Target, the serine/threonine-protein kinase RsbW from Actinomycetes (possibly a single domain of it): MTDAVVIEHSLHACVDPDCLGKVHALVEQLWAESVDVAEIDRILFESAVLEIAGNIVQHSVSDQPILCNLTLRIYPTRLEAVFCDTAEEAAVDVESATMPDDLAESGRGLAMTKRALDQLSYQREGHVNCWRLSRTRTG

Starting antibody Fv: VH: EVQLQQSGAELVRPGASVKLSCTASGFTISLSFIHWVKQRPEQGLEWIGRIIAAIDWTEYDPSFQGKATITADTSSNTAYLELSSLTSEDTAVYYCTRSTVRHYGAMDYWGQGTSVTVSS VL: DIQMTQSPASLSASVGETVTITCRASGNIYKYLAWYQQKQGKSPQLLVYNANKLADGVPSRFSGSGSGTQYSLKINSLQPEDFGSYYCQHVYLGSPATFGGGTKLEVK

Backbone model:
């Protein structure tokens, strides 16, 4: 049993309106190189990745340009995404899928996203926000 | 060929309930988001809600909360819309439609529509 | 929630003309915008997604453009089969779909 076989792609970008298109392209590249990720896993994982990316684009706050690093990984047993960004700390409660009042629409999408994943977490690590997404593969 | 086949026209009395069906062929409904859309005579399109059967997720526009119930049966590849406590305001054509991530959530295939007439 | 304002509500044009229909969002929708055509008595059909991408089988005389809050559908050299109603839609995977009010395109 090894989780060492990994297909990995990363994106480094400033957070801007074009960022969602770049995330889309990265995910499509990941699927083009995958070796048999089940279609349902691809659809649900991709939906989750785009929802989190959209939340970062729409709701991140900073007095400086916001940098984002997205890493996508395929393991034999799971799919993983890690977003890290340089925005100010987000006011989010992942367990209850709630956001501040001005982000209420995003909270509904966050609740759907939690249903698509086995793990969704947010942590502030130093001056960086990190989102971690994981979905166990069905095949 | 992708198709969404909806159930036939309904003529119902006020206060009754109706359950509309939408059967998919050419794709599996658990691999798509299935939406329901209302169109009243001579009016535009109103989104009712959606179901993502693979994760047992349903979501409604606030104006349809308590009016509409969306369900799916993945074994028959069929989605349903139930409308309760019908009034004349519910007289409309109801469409089921599909969206996927690959069209950025846009609705790429539509059923033929089901006419519901609520007569007093 | 995002409100979509579509204009004009109706438009008369002749075959061969070029027309433009516009859609304004109450806030930035990040190109999560689709266009649909609905002919009389028929279901809507997808024309454009992600603001500027044509759906399969849609003739190249259709084009979408825009960003931020302002979006347009342009139809070059109208054909007889292009008359009908057109709807814009804000649709994002994690949020309710919101349709514009529609534009009825009629033959002059």

The site is a helical surface of the target. The heavy chain lies against a largely hydrophobic patch that includes Ile40, Ile43, Leu44 and Met112, while the light chain reaches Pro17, Leu20, Gln58 and Glu105. Residues are numbered sequentially along each chain; antibody residues carry a chain label, and unlabelled ones are the target's. All structures and binding outcomes here are computed, and none is measured.

## Light-chain P96Y

Think of P96Y as a neutral substitution for predicted binding. Light-chain Pro96, in CDR-L3, only grazes Glu105 and Arg108, and tyrosine finds no lasting partner. A few contacts lapse elsewhere, including that of light-chain Leu93 with Ser47, without evident cost. The starting design is kept.

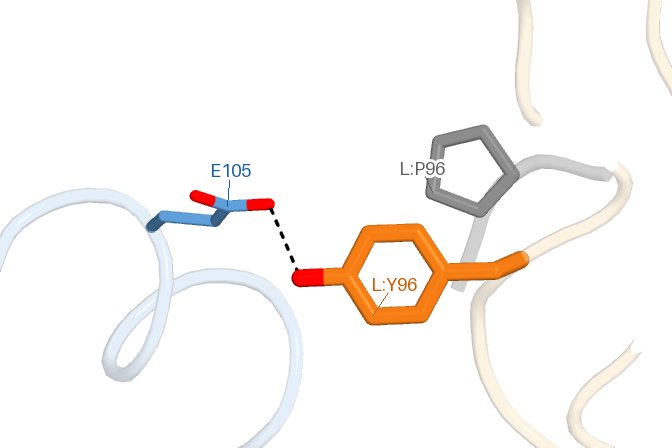
Light-chain P96Y near Glu105, with the earlier binder overlaid on the new pose; close-ups show the old side chain in gray, the new one in orange and target residues in blue. Dashes in these pictures mark polar contacts in a single prediction; the text counts only contacts that most of the models share.

## Heavy-chain R102T

Predicted binding after R102T is about the same. Neither arginine nor threonine at this CDR-H3 position holds a contact with the target. The salt bridge from heavy-chain Glu59 to Arg108 disappears, which suggests that it is dispensable. Threonine is not adopted.

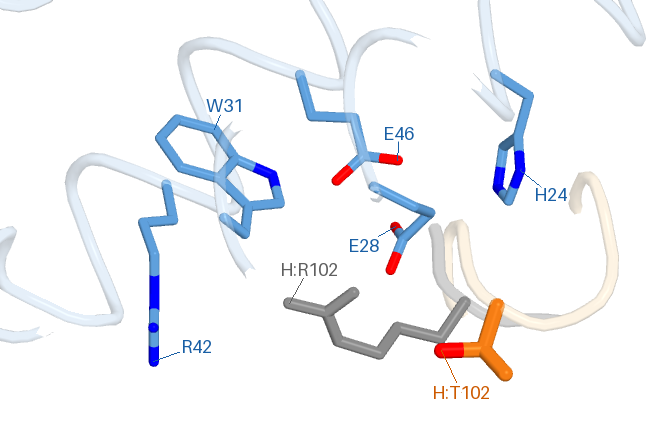
Heavy-chain R102T with target His24, Glu28, Trp31, Arg42 and Glu46.

## Heavy-chain I55P

When I55P is introduced into the best design so far, predicted binding is greatly weakened. Heavy-chain Ile55, in CDR-H2, rests against Leu44, Arg115 and Ala116, and its backbone hydrogen-bonds to Arg115. The proline candidate cannot be placed on the target with confidence. Proline has less reach and restricts the backbone, so it may disturb both the packing and the loop's shape. Isoleucine stays.

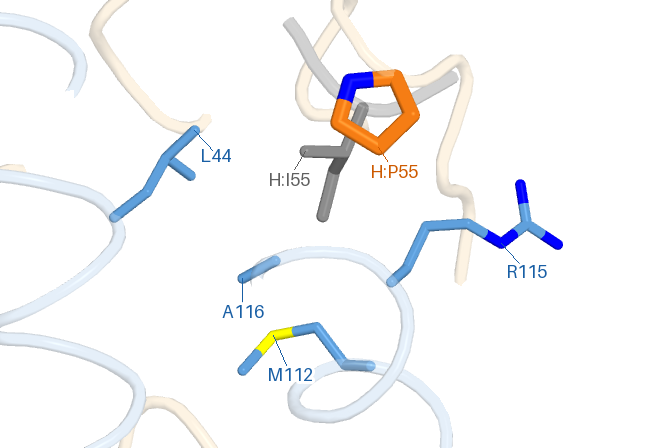
Heavy-chain I55P, overlaid on the earlier design's pose, with Leu44, Met112, Arg115 and Ala116.

## Heavy-chain W57Y

W57Y can be regarded as neutral for modelled binding. Heavy-chain Trp57, also in CDR-H2, covers Ala111 and Met112. Tyrosine keeps the Met112 contact and adds a hydrogen bond to the Arg108 backbone. Heavy-chain Phe33 also meets Met112, while heavy-chain Ile55 leaves Ala116. The smaller ring seems an adequate substitute, but with no clear gain, tryptophan is retained.

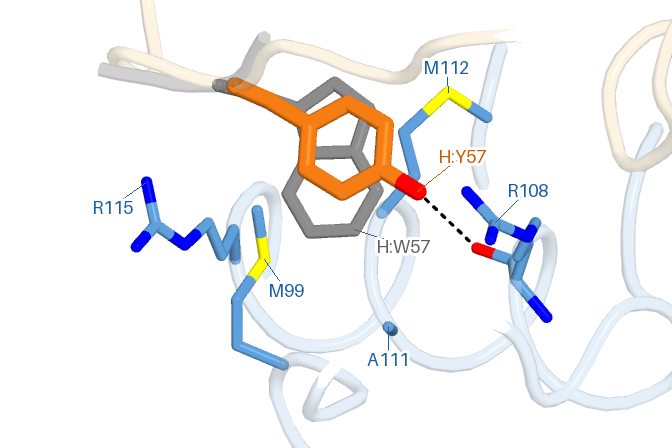
Heavy-chain W57Y with Met99, Arg108, Ala111, Met112 and Arg115.

## Heavy-chain W57I

Binding after W57I is predicted to be much weaker. The candidate yields no reliable model of the complex and is set aside. Since tyrosine is tolerated, hydrophobicity alone appears insufficient here: a broad aromatic face probably covers Met112 in a way that a short, branched side chain cannot.

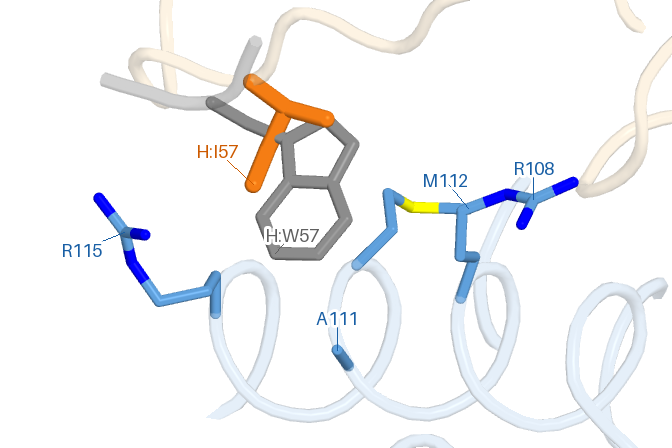
Heavy-chain W57I with Arg108, Ala111, Met112 and Arg115.

## Light-chain S95A

With S95A in the best design so far, computed binding is essentially unchanged. Light-chain Ser95, in CDR-L3, touches Glu105 and hydrogen-bonds to it, whereas alanine lacks the hydroxyl and loses the contact. The bond evidently adds little, perhaps because water can satisfy the same groups. Serine remains.

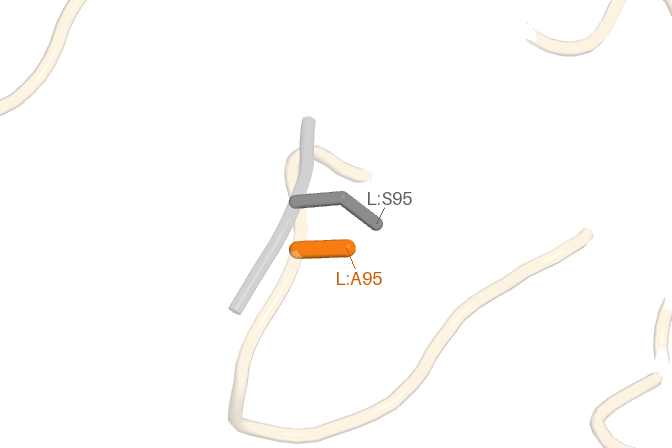
Light-chain S95A, with the earlier binder overlaid on the new pose and no target residue near enough to draw.

## Heavy-chain R102L

Think of R102L as making no real difference to predicted binding. Leucine, like the arginine it replaces, settles on no target residue. A hydrophobic side chain seems to have nothing to gain here, and it is not carried forward.

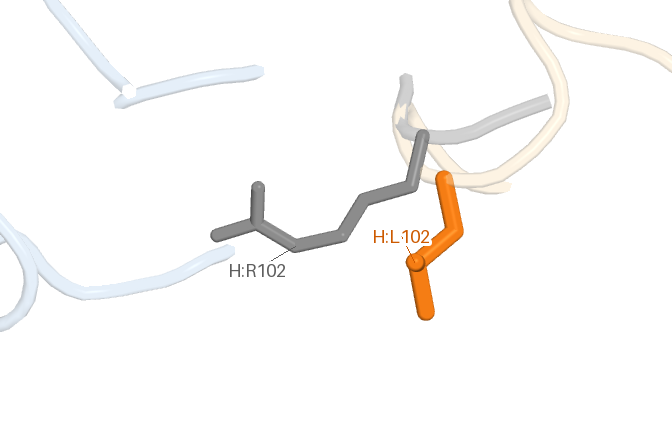
Heavy-chain R102L, with the earlier binder overlaid on the new pose and no target residue within drawing range.

## Heavy-chain R102H

Modelled binding after R102H is much the same. Histidine brushes Glu39, where arginine has no persistent contact, and heavy-chain Glu59 stops packing against Arg108. Charged, polar and hydrophobic residues all perform alike at this position, suggesting that it lies outside the working interface. The starting design still stands.

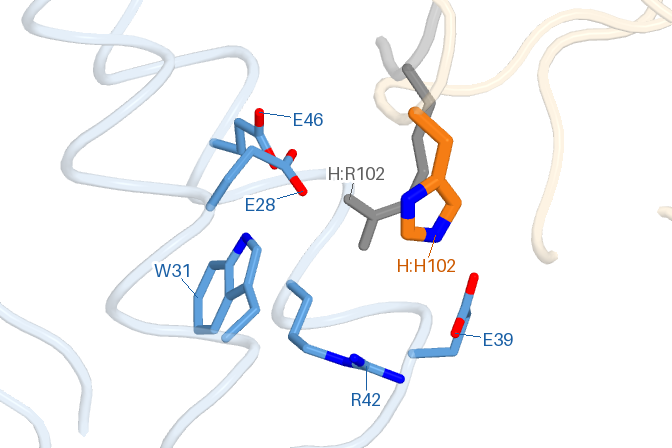
Heavy-chain R102H with target Glu28, Trp31, Glu39, Arg42 and Glu46.

## Light-chain Y92R

When Y92R is introduced, predicted binding improves. Light-chain Tyr92, in CDR-L3, only skims Leu50, Glu51, Gly54 and Asn55. Arginine forms a salt bridge with Glu51 and a hydrogen bond to the Leu50 backbone, although heavy-chain Glu59 loses its packing against Arg108. A long, flexible side chain with a positive, hydrogen-donating tip probably suits this acidic, polar spot better than a ring does. This candidate becomes the best design so far.

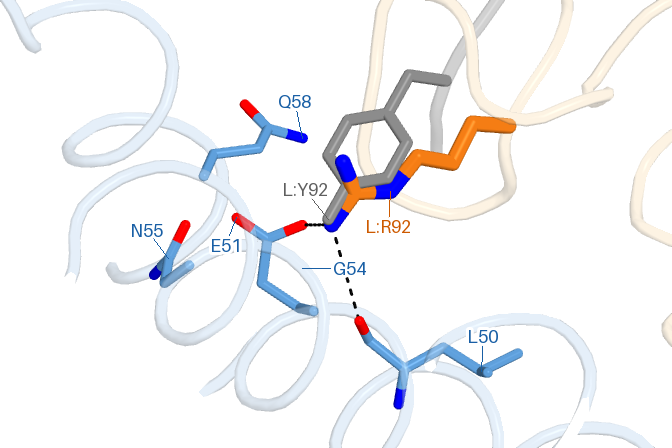
Light-chain Y92R with Leu50, Glu51, Gly54, Asn55 and Gln58.

## Heavy-chain F33P

Think of F33P as a large downgrade to predicted binding. In the best design so far, heavy-chain Phe33 of CDR-H1 lies against Ile43, which proline hardly reaches. Heavy-chain Ile52 also loses Met112, though light-chain Leu93 picks it up. Removing the ring probably leaves a gap over the hydrophobic patch, and proline may also distort the backbone; this candidate cannot separate the two effects. Phenylalanine is kept.

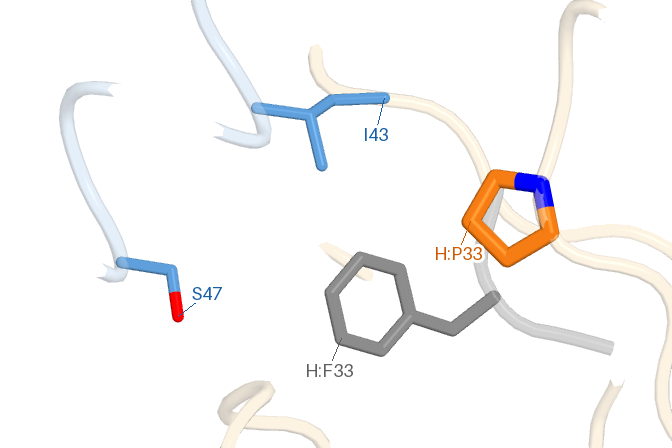
Heavy-chain F33P with Ile43 and Ser47.

## Light-chain K31Y

Predicted binding after K31Y is stronger. Light-chain Lys31, in CDR-L1, has no stable partner, whereas tyrosine packs against Pro17, a favorable pairing of aromatic and proline rings. Other contacts appear too: light-chain Tyr32 meets Gln58, light-chain His90 hydrogen-bonds to Glu105, and light-chain Arg92 to Ser106. The new ring may help seat the light chain as a whole. K31Y joins Y92R in the best design so far.

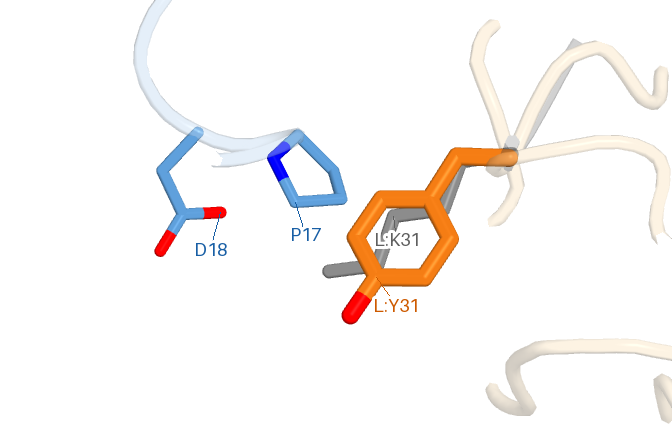
Light-chain K31Y with Pro17 and Asp18, the earlier binder overlaid on the new pose.

## Light-chain H90Y

When H90Y is added to the best design so far, binding is expected to stay essentially unchanged. Tyrosine preserves the hydrogen bond from this CDR-L3 position to Glu105 and also packs against that residue. However, light-chain Arg92 loses its bond to Ser106, and light-chain Ser95 its bond to the Glu105 backbone. Gains and losses may cancel, and histidine is retained.

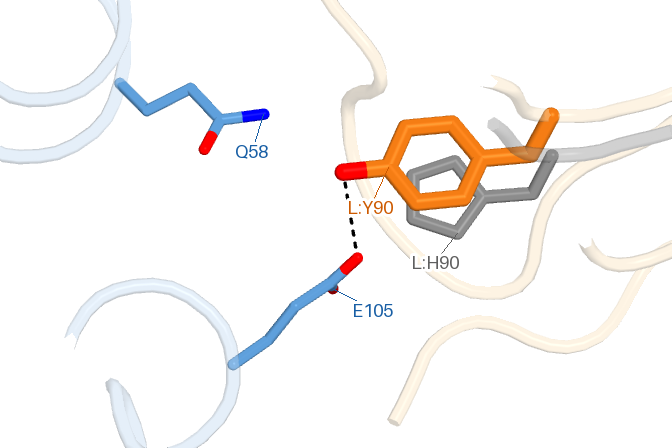
Light-chain H90Y with Gln58 and Glu105.

## Light-chain R92L

R92L amounts to a major downgrade in modelled binding. In the best design so far, light-chain Arg92 lies along Glu51 and Gly54, forms a salt bridge with Glu51, and hydrogen-bonds to the Glu51 backbone, Asn55, Gln58 and Ser106. Leucine can supply none of these polar bonds and merely grazes Gln58. Neighboring light-chain bonds to Glu105 also lapse, and a new contact between light-chain Tyr30 and Val57 does not compensate. Arginine stays.

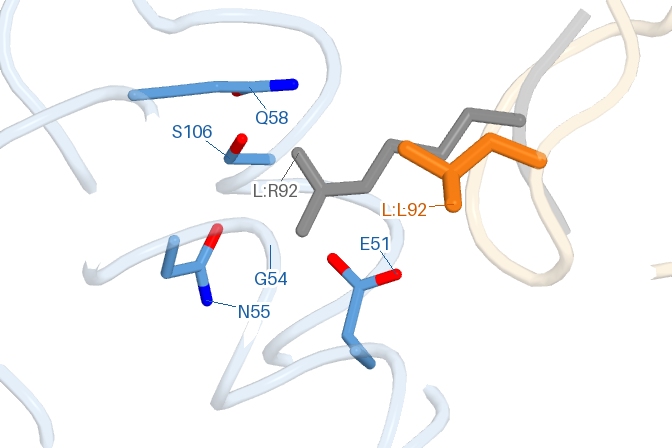
Light-chain R92L with Glu51, Gly54, Asn55, Gln58 and Ser106.

## Light-chain R92I

Computed binding after R92I is far weaker. Isoleucine makes only glancing contact with Glu51 and Gln58, and the arginine's polar network is gone. As with leucine, light-chain Tyr32 leaves Gln58 and light-chain His90 releases Glu105. Together with the tyrosine and leucine results, this suggests that the position rewards reach, positive charge and hydrogen-bond donors more than hydrophobic bulk. The candidate is not kept.

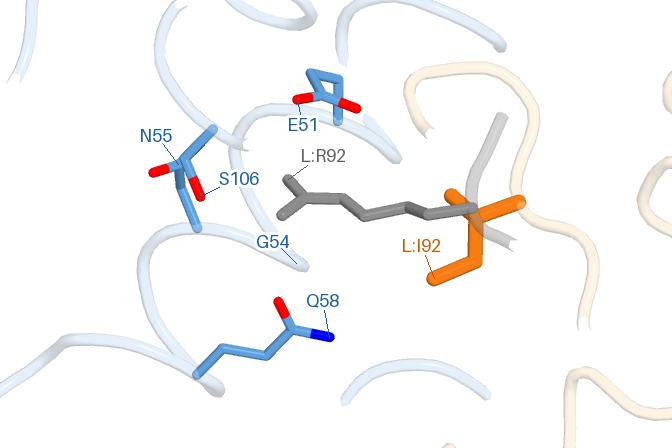
Light-chain R92I with Glu51, Gly54, Asn55, Gln58 and Ser106.

## Heavy-chain L31V

Introducing L31V leaves predicted binding about where it was. Heavy-chain Leu31, in CDR-H1, sits against Glu39, Ile40 and Ile43. The shorter valine gives up Glu39 but keeps both isoleucines, which are probably the partners that matter. Contacts lost by heavy-chain Ile52 and light-chain Tyr32 carry no apparent cost. Leucine remains.

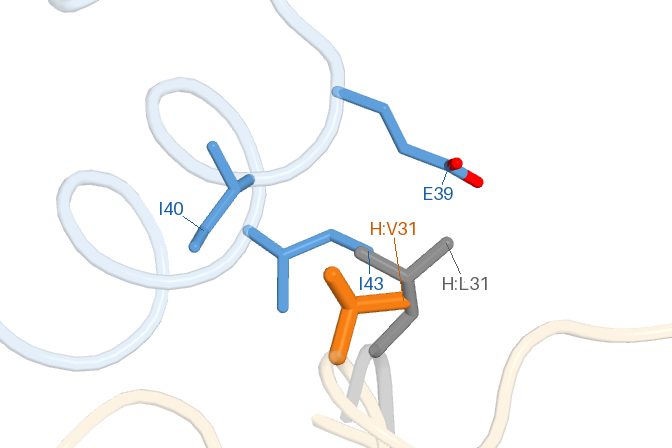
Heavy-chain L31V with Glu39, Ile40 and Ile43.

## Heavy-chain L31G

Think of L31G as a downgrade to expected binding. With no side chain, glycine scarcely meets Ile40 and Ile43, and light-chain Tyr32 again leaves Gln58. Given that valine suffices, the likely cause is lost hydrophobic cover over the isoleucines, perhaps with added loop flexibility. The substitution is not adopted.

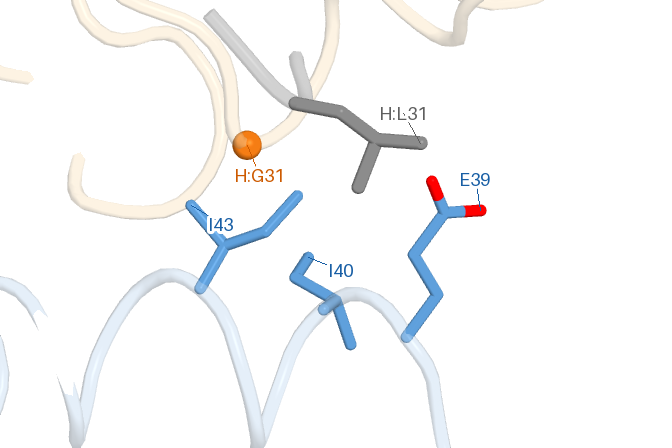
Heavy-chain L31G with Glu39, Ile40 and Ile43.

## Heavy-chain I55D

Binding after I55D is predicted to be far weaker. Aspartate gains a salt bridge with Arg115 but gives up the isoleucine's packing against Leu44 and Arg115 and its backbone hydrogen bond. The antibody shifts: heavy-chain Leu31 leaves Ile40 and Ile43, heavy-chain Asp56 loses its backbone bond to Arg115, and heavy-chain Tyr104 picks up Leu20 and Gly21. As with proline, the position seems to need a well-fitted hydrophobic side chain, for which charge pairing is no substitute. Isoleucine is kept.

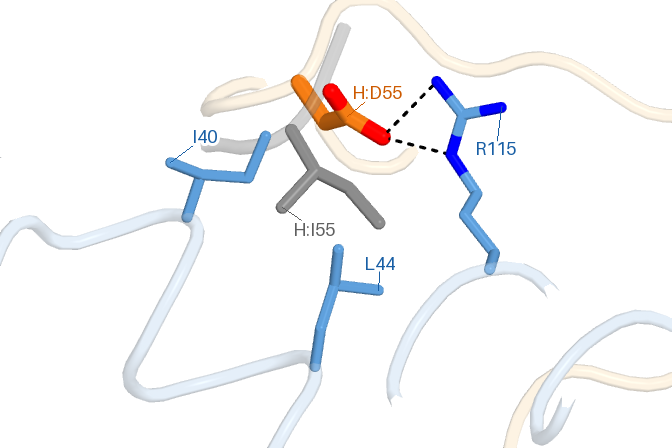
Heavy-chain I55D with Ile40, Leu44 and Arg115, the earlier binder overlaid on the new pose.

## The resulting design

The best design overall carries light-chain K31Y/Y92R and an unchanged heavy chain. Its predicted binding is much stronger than that of the starting antibody, and its interface is modelled with moderate confidence.

Final Fv: VH: EVQLQQSGAELVRPGASVKLSCTASGFTISLSFIHWVKQRPEQGLEWIGRIIAAIDWTEYDPSFQGKATITADTSSNTAYLELSSLTSEDTAVYYCTRSTVRHYGAMDYWGQGTSVTVSS VL: DIQMTQSPASLSASVGETVTITCRASGNIYYYLAWYQQKQGKSPQLLVYNANKLADGVPSRFSGSGSGTQYSLKINSLQPEDFGSYYCQHVRLGSPATFGGGTKLEVK

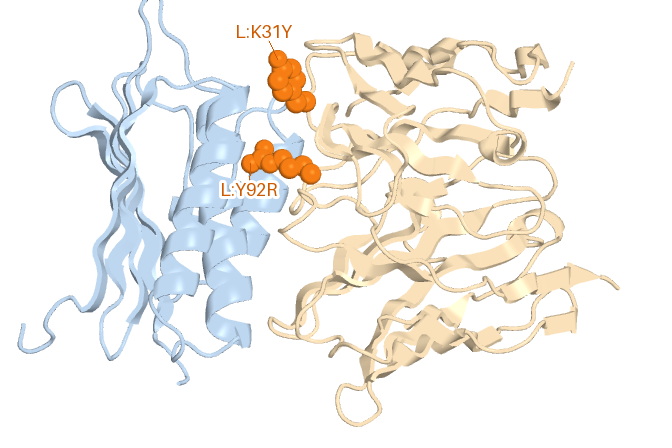
The whole final complex, with the target in pale blue, the antibody in pale orange and the side chains that differ from the start as orange spheres.

## What the target favors

The predictions favor hydrophobic cover from the heavy chain: an aliphatic residue such as leucine or valine at position 31 against Ile40 and Ile43, phenylalanine at 33 near Ile43 and Met112, isoleucine at 55 against Leu44 and Arg115, and an aromatic ring at 57 over Met112. From the light chain, they favor arginine at 92 to engage Glu51 and its polar neighbors, and tyrosine at 31 against Pro17. Heavy-chain 102 and light-chain 90, 95 and 96 tolerate the substitutions tried but offer no predicted gain.

The models argue against leucine or isoleucine at light-chain 92 and, in the heavy chain, against glycine at 31, proline at 33 or 55, and isoleucine at 57. They also disfavor aspartate at heavy-chain 55, where a new salt bridge comes at the price of hydrophobic packing.